# Shaping a minibinder for a Rhipicephalus zinc-finger protein

The target is a putative C2H2-type zinc-finger protein from Rhipicephalus.

Target sequence: MAASIEPLFLPSRNQDKKDTNTSEVVCVFCDISFLVDKSFQGLLSHLLTEHKLVVSNFTGVADPPRYFAYWKKRFREVSDIADVCVTMKTNSGDDDVGPRETFLLLSEKLPEDDAIRWKLRKSKLDDVLASQELERTDTSFRRTCLFCKQVFTGNRATLLNHMARDHNFSVGRPDNLVYVEELLDILQDKLSNMQCLYCEKTFKDWQILKEHMRKNSTRR

Starting binder: GLDFDPANDAATIMLEAAAALLLFFEDLSEDKKVDLYAQFADEVADVEPDDGDDFEYSARVTRDDGIYFEMIFTADDDGLTVEAYFGSDDDDDD

The predicted pose of the binder on its target:
Amino acid sequence: MAASIEPLFLPSRNQDKKDTNTSEVVCVFCDISFLVDKSFQGLLSHLLTEHKLVVSNFTGVADPPRYFAYWKKRFREVSDIADVCVTMKTNSGDDDVGPRETFLLLSEKLPEDDAIRWKLRKSKLDDVLASQELERTDTSFRRTCLFCKQVFTGNRATLLNHMARDHNFSVGRPDNLVYVEELLDILQDKLSNMQCLYCEKTFKDWQILKEHMRKNSTRR
Amino acid sequence: GLDFDPANDAATIMLEAAAALLLFFEDLSEDKKVDLYAQFADEVADVEPDDGDDFEYSARVTRDDGIYFEMIFTADDDGLTVEAYFGSDDDDDD
Repeated sequence: MAASIEPLFLPSRNQDKKDTNTSEVVCVFCDISFLVDKSFQGLLSHLLTEHKLVVSNFTGVADPPRYFAYWKKRFREVSDIADVCVTMKTNSGDDDVGPRETFLLLSEKLPEDDAIRWKLRKSKLDDVLASQELERTDTSFRRTCLFCKQVFTGNRATLLNHMARDHNFSVGRPDNLVYVEELLDILQDKLSNMQCLYCEKTFKDWQILKEHMRKNSTRR
Repeated sequence: GLDFDPANDAATIMLEAAAALLLFFEDLSEDKKVDLYAQFADEVADVEPDDGDDFEYSARVTRDDGIYFEMIFTADDDGLTVEAYFGSDDDDDD
């Protein structure tokens, strides 16, 4: 049984992006930006403390960069932000006739916020399905097995199933993988340097490496 | 207006607002914030609209030590508004 190749799916790949700034989120009210994967709590804290804006259930947003870009544009377009947010007013103390602090809440219970969240969720699902369909139907695929001389054309899954069956090497379910050609390029490069795919050791020749990997494939 | 069902959405919005506003208040210990939120969540689970021409929902919880949290949710042609009140019902009789 082959091991999961989680390091080979490393975040260093940015295959789900179309341009270089989609991983950054710019504040809807100012020009400060945050990296979604590393400082998302920083963004939410900034919005609350500097702009009195709360975004509910943010973990449910499928595409945060596009979500915040949408609202940045919308907040400039609307004549009254209360038309697209819940207005929250609060007082401290027993007598509530004094000045109130006002906060804004973006809630998925609001029709416009629900619509943009749904649109982004659908768009992300469509992108994943299209990528899977493209890889399943790509008849231009042609690669030699990493471990033998057999050449495979058309369906990427046929190659992956062959390596799992005949060489005891699996990278996961073939139908669920994306970026298979990039993965195979990385693995081929390691093998061309006589490096084991399961450990960091290098070997003198292919036959020695192949026997070493065969023994190690059962440890996963 | 807004195309939403206030009865189904009011409790959710009130809880979302309560979570944000209670966490913002630094003068209250974490244990008391959690307790107020839990009591408030129970209260809004059964919330019903107040009588009147506007869609209005209200809930109030008071701890044994007199600390309270109250919220009024209003939905009208001007938008959705939450008004929240935090303080103490010290049983001061004076």

Every structure and binding outcome here is computed, not measured.

## The edge strand and the first helix

What happens to the starting binder with E16->D, G79->S, V82->F and E83->K?

Prediction: Binding weakens sharply, and the variant cannot be placed reliably. In the original, V82 lies in the binder's third strand, pairing its backbone with target T87 and K89 and touching target M88. E83 forms a salt bridge with target R100, which lysine could repel. The start remains our working design.

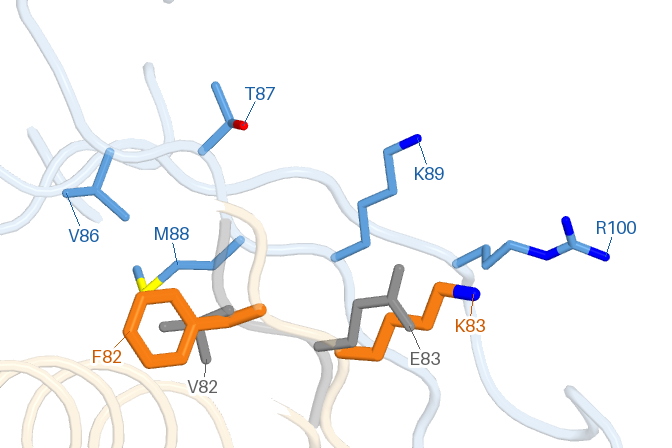
V82->F and E83->K near target M88, K89 and R100, with old side chains gray, new ones orange and target residues blue. Only one of the repeated predictions is pictured each time, with dashes for its possible hydrogen bonds; the discussion ignores those that don't recur across predictions.

How about A17->E, F25->M, L80->A and E83->Q?

Prediction: This design binds far worse, with no dependable pose. Glutamate puts a charge where the first helix meets target M88, while alanine shortens the strand side chain that reached target V86 and L110. Either could spoil a hydrophobic contact.

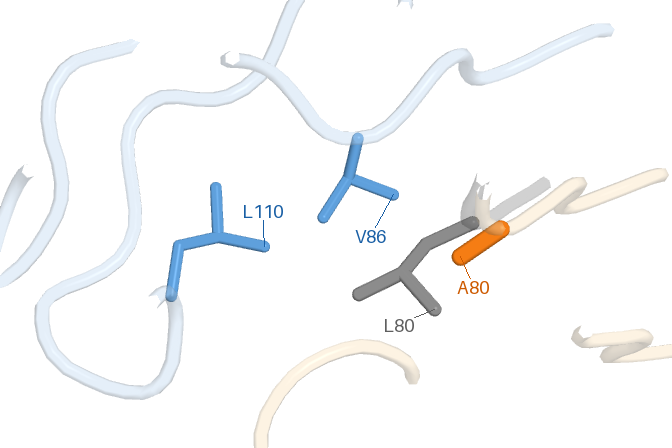
L80->A, overlaid on the earlier pose, beside target V86 and L110.

What do T12->D, F24->K and Y85->N do?

Prediction: They strengthen binding, and this becomes the working design. On the helix, D12 adds a salt bridge to target K109 as binder D9 loses its own. K24 gives up phenylalanine's contact with target L48, but still rests against target F103 and pairs with target E101. On the strand, N85 keeps tyrosine's hydrogen bond to target R100. Charge matching plausibly helps, though no swap is isolated.

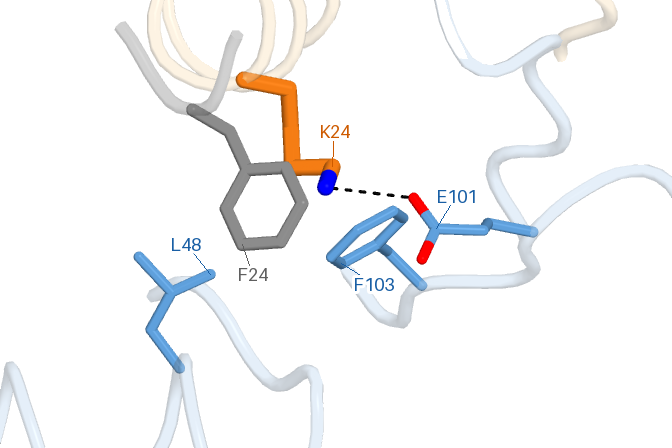
F24->K with target L48, E101 and F103.

Where do L2->K, L21->V, F25->M and E83->R take us?

Prediction: Toward weaker binding. The shorter V21 still touches target T90 but no longer reaches target M88, and M25 drops the loop's contacts with target S92 and G93. R83 brings positive charge to a region already holding target K89 and R100. We keep the previous design.

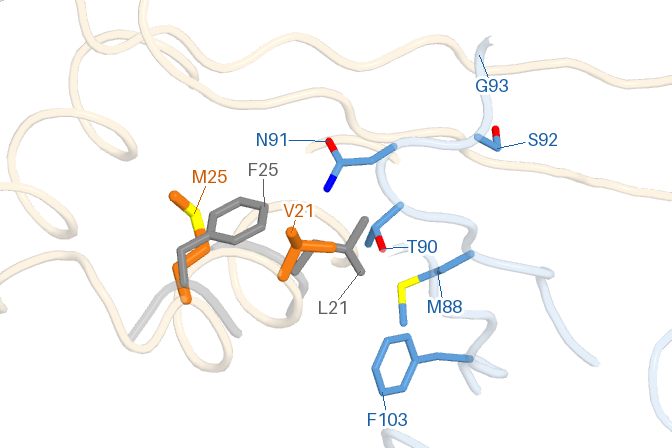
L21->V and F25->M near target M88, T90, S92 and G93.

What comes of K24->R, E83->V, A84->D and F86->Y?

Prediction: Binding is much weaker. Arginine keeps position 24 positive and against target F103, yet the salt bridge to target E101 disappears. Y86 lacks phenylalanine's backbone hydrogen bond to target N91. D84 still pairs with the target strand, but its charge may sit poorly beside target T90.

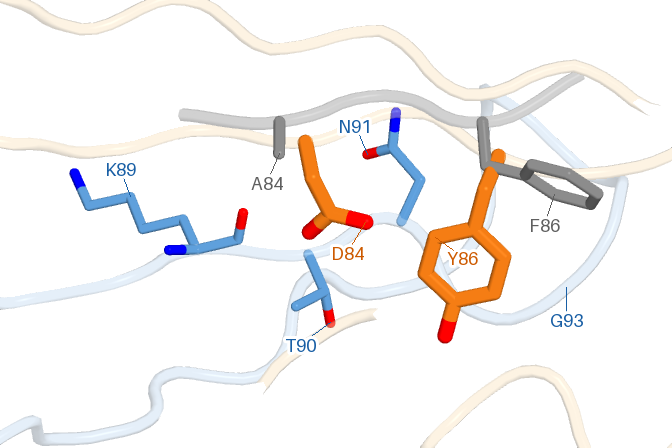
A84->D and F86->Y alongside target K89, T90, N91 and G93.

## The strand's side chains and nearby loops

How does the binder respond to D78->N, L80->I and V82->I?

Prediction: Binding is about the same, so the working design stands. Both isoleucines preserve the backbone pairing, with I80 against target V86 and I82 against target M88, although position 80 loses target L110. Isoleucine is hydrophobic and suits strands, which may explain the tolerance. Loop position 78 only grazes the target in either form.

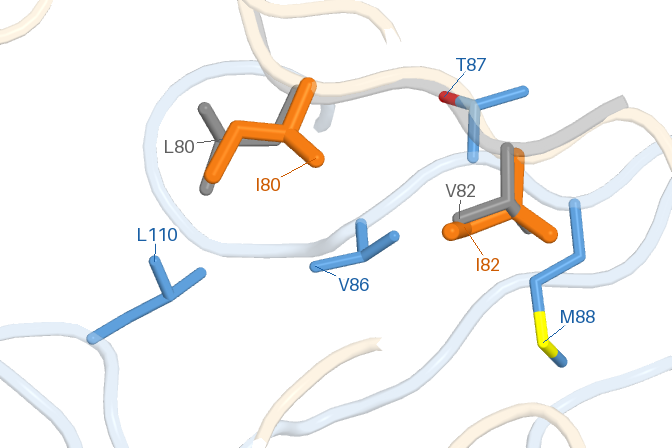
V82->I and L80->I with target V86, M88 and L110.

And A17->I, F25->N, G79->W and V82->E?

Prediction: Binding falls steeply, and no trustworthy complex emerges. A17 and V82 both lay against target M88, so a larger side chain at one and a charge at the other may disrupt that patch. Tryptophan could also strain the loop at position 79, where glycine made no lasting contact.

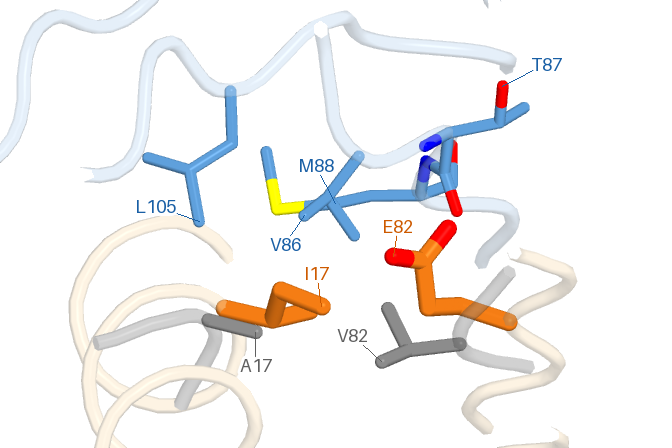
V82->E and A17->I, superimposed on the earlier pose, around target M88 and L105.

What if we combine L21->F, V82->A and A84->F?

Prediction: The design binds worse. Positions 21 and 82 both lose target M88, which the new F84 touches instead. Backbone pairing survives, but binder F4, D9 and I13 lose contacts with target L110, K109 and V86, respectively. Redistributing bulk may shift how the helix sits.

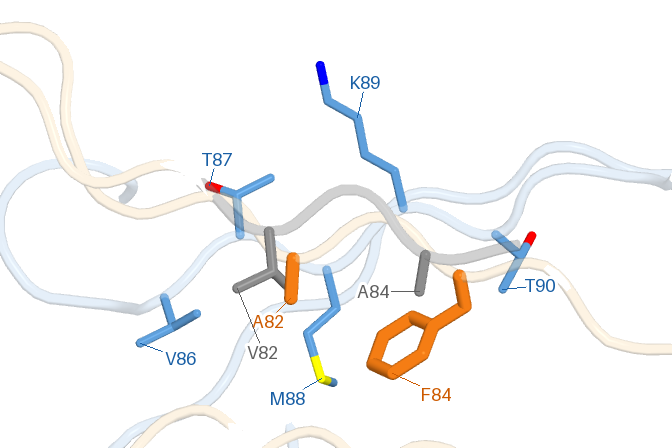
A84->F and V82->A beside target M88, K89 and T90.

## The helix face and its neighbors

What is the effect of E16->I, D27->H, E83->V and A84->I?

Prediction: A large loss of binding, with the pose left uncertain. E16 lay against target S56 and hydrogen-bonded to target S107, a bond isoleucine's side chain cannot make. I84 also adds bulk where the strands pair closely. Any relief from removing acids near target E108 and D94 is not enough.

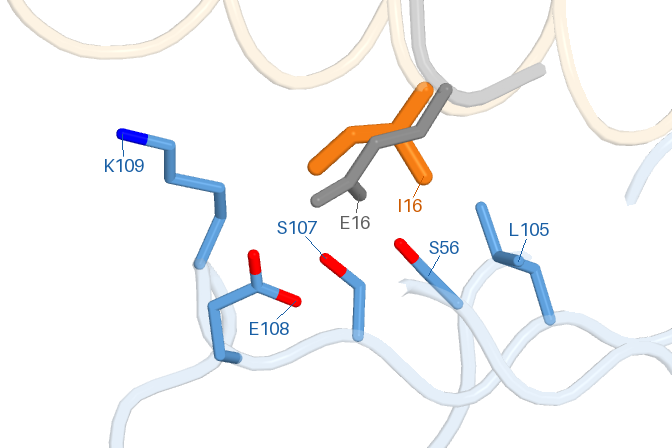
E16->I among target S56, S107 and E108.

How do D9->N, E16->D, F25->S and A84->L fare?

Prediction: Together they weaken binding. N9 only brushes target K109, and S25 lets go of target S92 and G93. Yet D16 hydrogen-bonds to both target S56 and S107, and L84 gains contact with target M88. With gains as well as losses, the contacts offer no clear explanation.

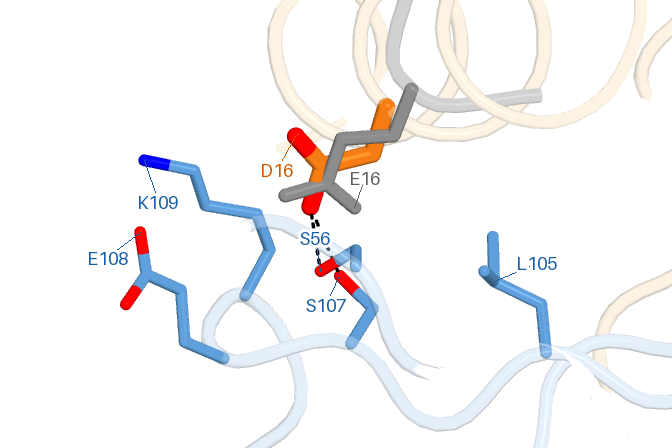
E16->D with target S56, S107 and E108.

What follows from D9->V, F25->N, D27->N and L80->I?

Prediction: This design binds better and becomes the working design. D27 sat near target D94, acid beside acid, whereas neutral N27 settles against it, so reduced repulsion is a plausible contributor. V9 keeps contact with target K109, and N25 largely withdraws from the interface. I80 holds target V86 but loses L110, while binder V82 gains target V86. No swap can take sole credit.

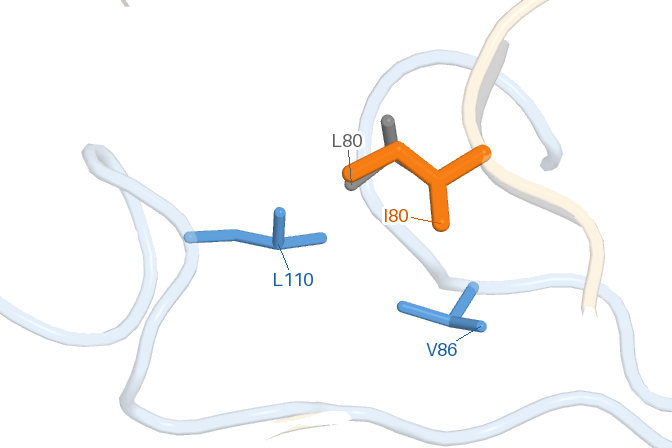
L80->I next to target V86 and L110.

## The strand and the helix's opening turns

What about N27->Q, V82->F and E83->Y?

Prediction: They weaken binding greatly. Q27 loses target D94. Y83 lies against target K89 and R100 but cannot form the salt bridge with R100 that E83 makes in the working design. F82 retains valine's contacts, so any penalty from its size is not evident in them.

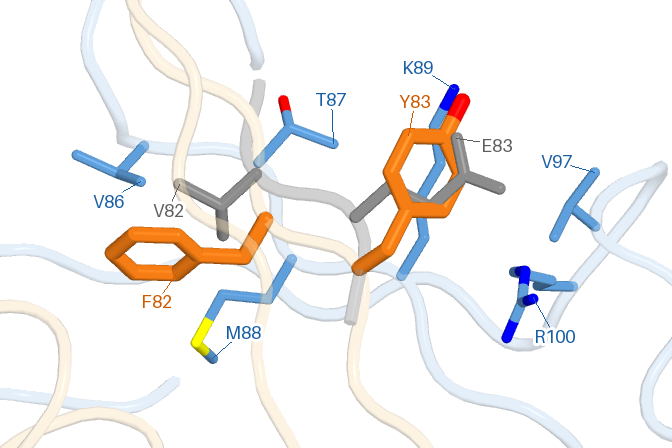
V82->F and E83->Y near target V86, M88, K89 and R100.

What happens with V34->D, D78->N and V82->I?

Prediction: Binding is essentially unchanged, and we do not carry these forward. Position 34, on the second helix, makes no lasting target contact before or after, and N78 only skims target A82 and D83. I82 loses target V86 but keeps target M88 and the backbone pairing.

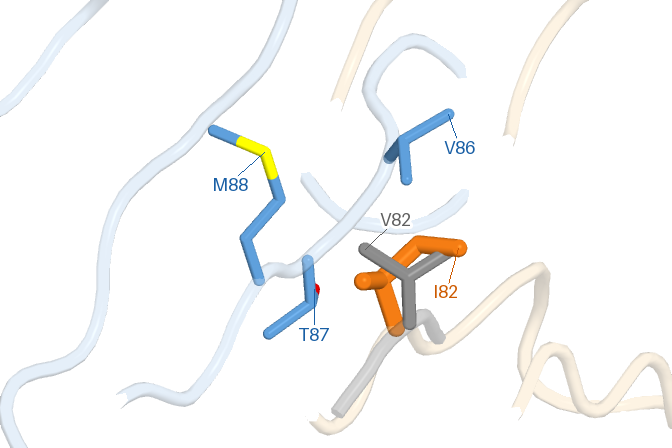
V82->I with target V86, T87 and M88.

How do F4->M, V9->M, E16->R and V82->A play out?

Prediction: The binder binds much worse. M4, in the opening loop, loses phenylalanine's hold on target L110 and P111, and M9 leaves target K109. R16 gains a salt bridge to target E108, but drops the hydrogen bond to target S107 and sits near the like-charged target K109. A82 no longer reaches target V86. The lost contacts appear to outweigh the new ion pair.

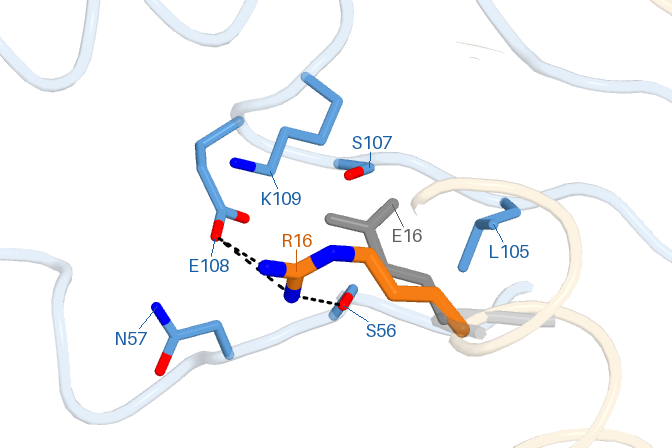
E16->R among target S56, S107, E108 and K109.

What do we get from D12->W, I80->N, T81->L and E83->Q?

Prediction: Far weaker binding, without a reliable placement. The swaps remove the acids that paired with target K109 and R100. They also make position 80 polar where it faced hydrophobic target V86, and enlarge position 81, which touched target T87 and K89. Damage to both helix and strand contacts is likely.

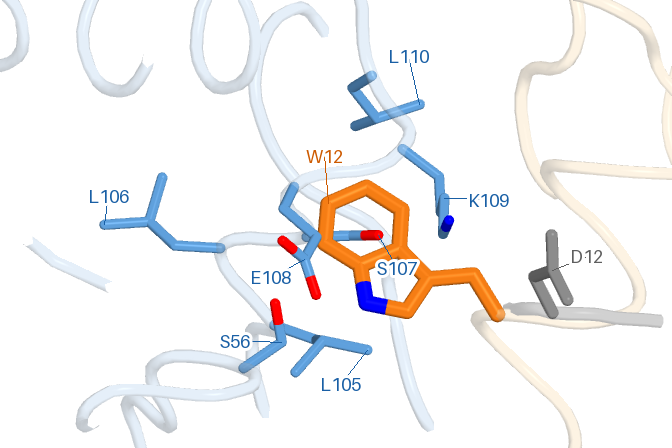
D12->W, laid onto the earlier pose, near target S107, E108 and K109.

## Along the paired strands

What results from V82->Y, E83->D, N85->H and F86->N?

Prediction: Binding drops heavily, and the binder's position is unresolved. Tyrosine may crowd the space valine filled beside target V86 and M88. Aspartate keeps the charge at 83 but has less reach toward target R100. Strand residue F86, whose backbone bonded to target N91, gives way to a weaker strand former.

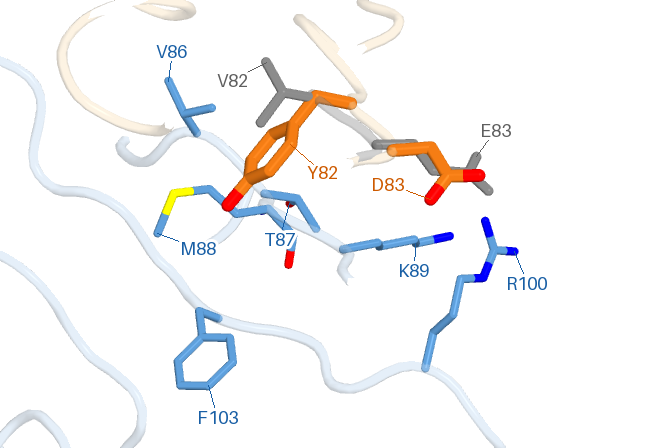
V82->Y and E83->D, overlaid on the earlier pose, with target V86, M88 and R100.

Where do T81->V, V82->I and N85->F leave the design?

Prediction: Binding stays about level, so the working design is retained. I82 reproduces valine's contacts, and V81 touches target T87 and K89 more lightly than threonine did. F85 rests against target R100, which asparagine only grazed, while binder N27 loses target D94. These small changes may offset one another.

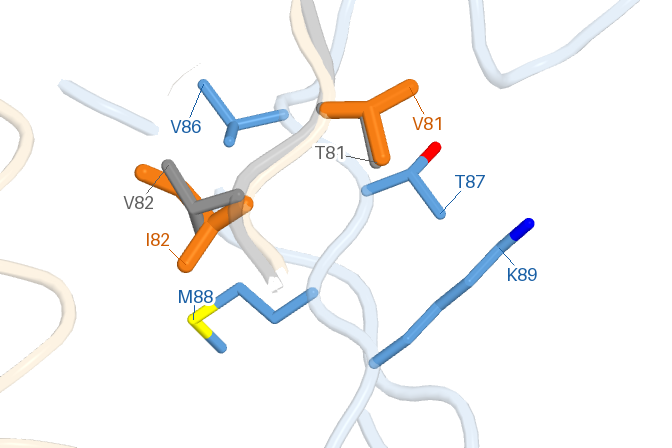
V82->I and T81->V along target V86, T87, M88 and K89.

How about F4->I, A17->I, N85->D and F86->L?

Prediction: This combination binds far worse. I4 keeps target P111 but loses L110, while binder N27 and V82 lose target D94 and V86, respectively. Meanwhile, I17 adds target L105, D85 forms a salt bridge with target R100, and L86 keeps the backbone bond to target N91. The contacts do not readily explain so large a drop.

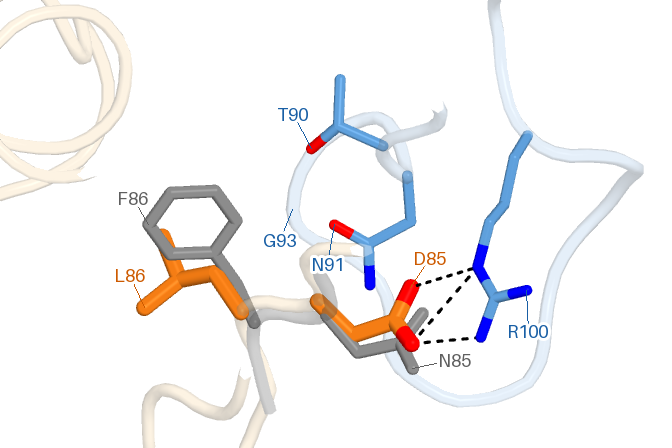
F86->L and N85->D near target T90, N91 and R100.

## The whole interface

The best design carries D9->V, T12->D, F24->K, F25->N, D27->N, L80->I and Y85->N. It is predicted to bind better than the start, with a confidently modelled interface.

Final binder: GLDFDPANVAADIMLEAAAALLLKNENLSEDKKVDLYAQFADEVADVEPDDGDDFEYSARVTRDDGIYFEMIFTADDDGITVEANFGSDDDDDD

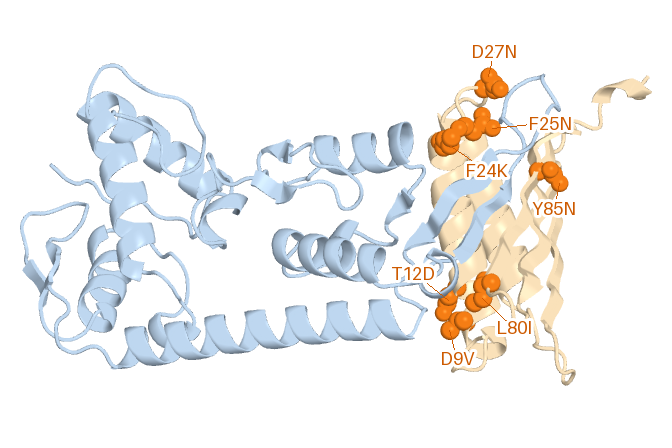
The final complex, with the target pale blue, the binder pale orange and side chains that differ from the start as orange spheres.

What does this target want? Since swaps always come in groups, each preference is an inference. The predictions favor a binder strand at positions 80 to 86 that pairs with target T87, K89 and N91. They favor leucine or isoleucine at 80 and valine or isoleucine at 82, covering target V86 and M88, plus glutamate at 83 near target R100, alanine at 84 and phenylalanine at 86.

On the helix, they favor an acid at 12 for target K109, glutamate at 16 for target S107, and lysine at 24 for target E101 and F103. The hydrophobic contacts come from binder I13, a small A17 and L21, with binder F4 against target L110 and P111. Neutral asparagine at 27 suits the neighboring target D94, while positions 34 and 78 appear tolerant.

The predictions argue against aromatic, charged or very small side chains at 82, shrinking 80 or making it polar, enlarging 17 or 84, and replacing E16 or E83. Every design containing one of those swaps is predicted to bind worse, even when it gains a contact elsewhere.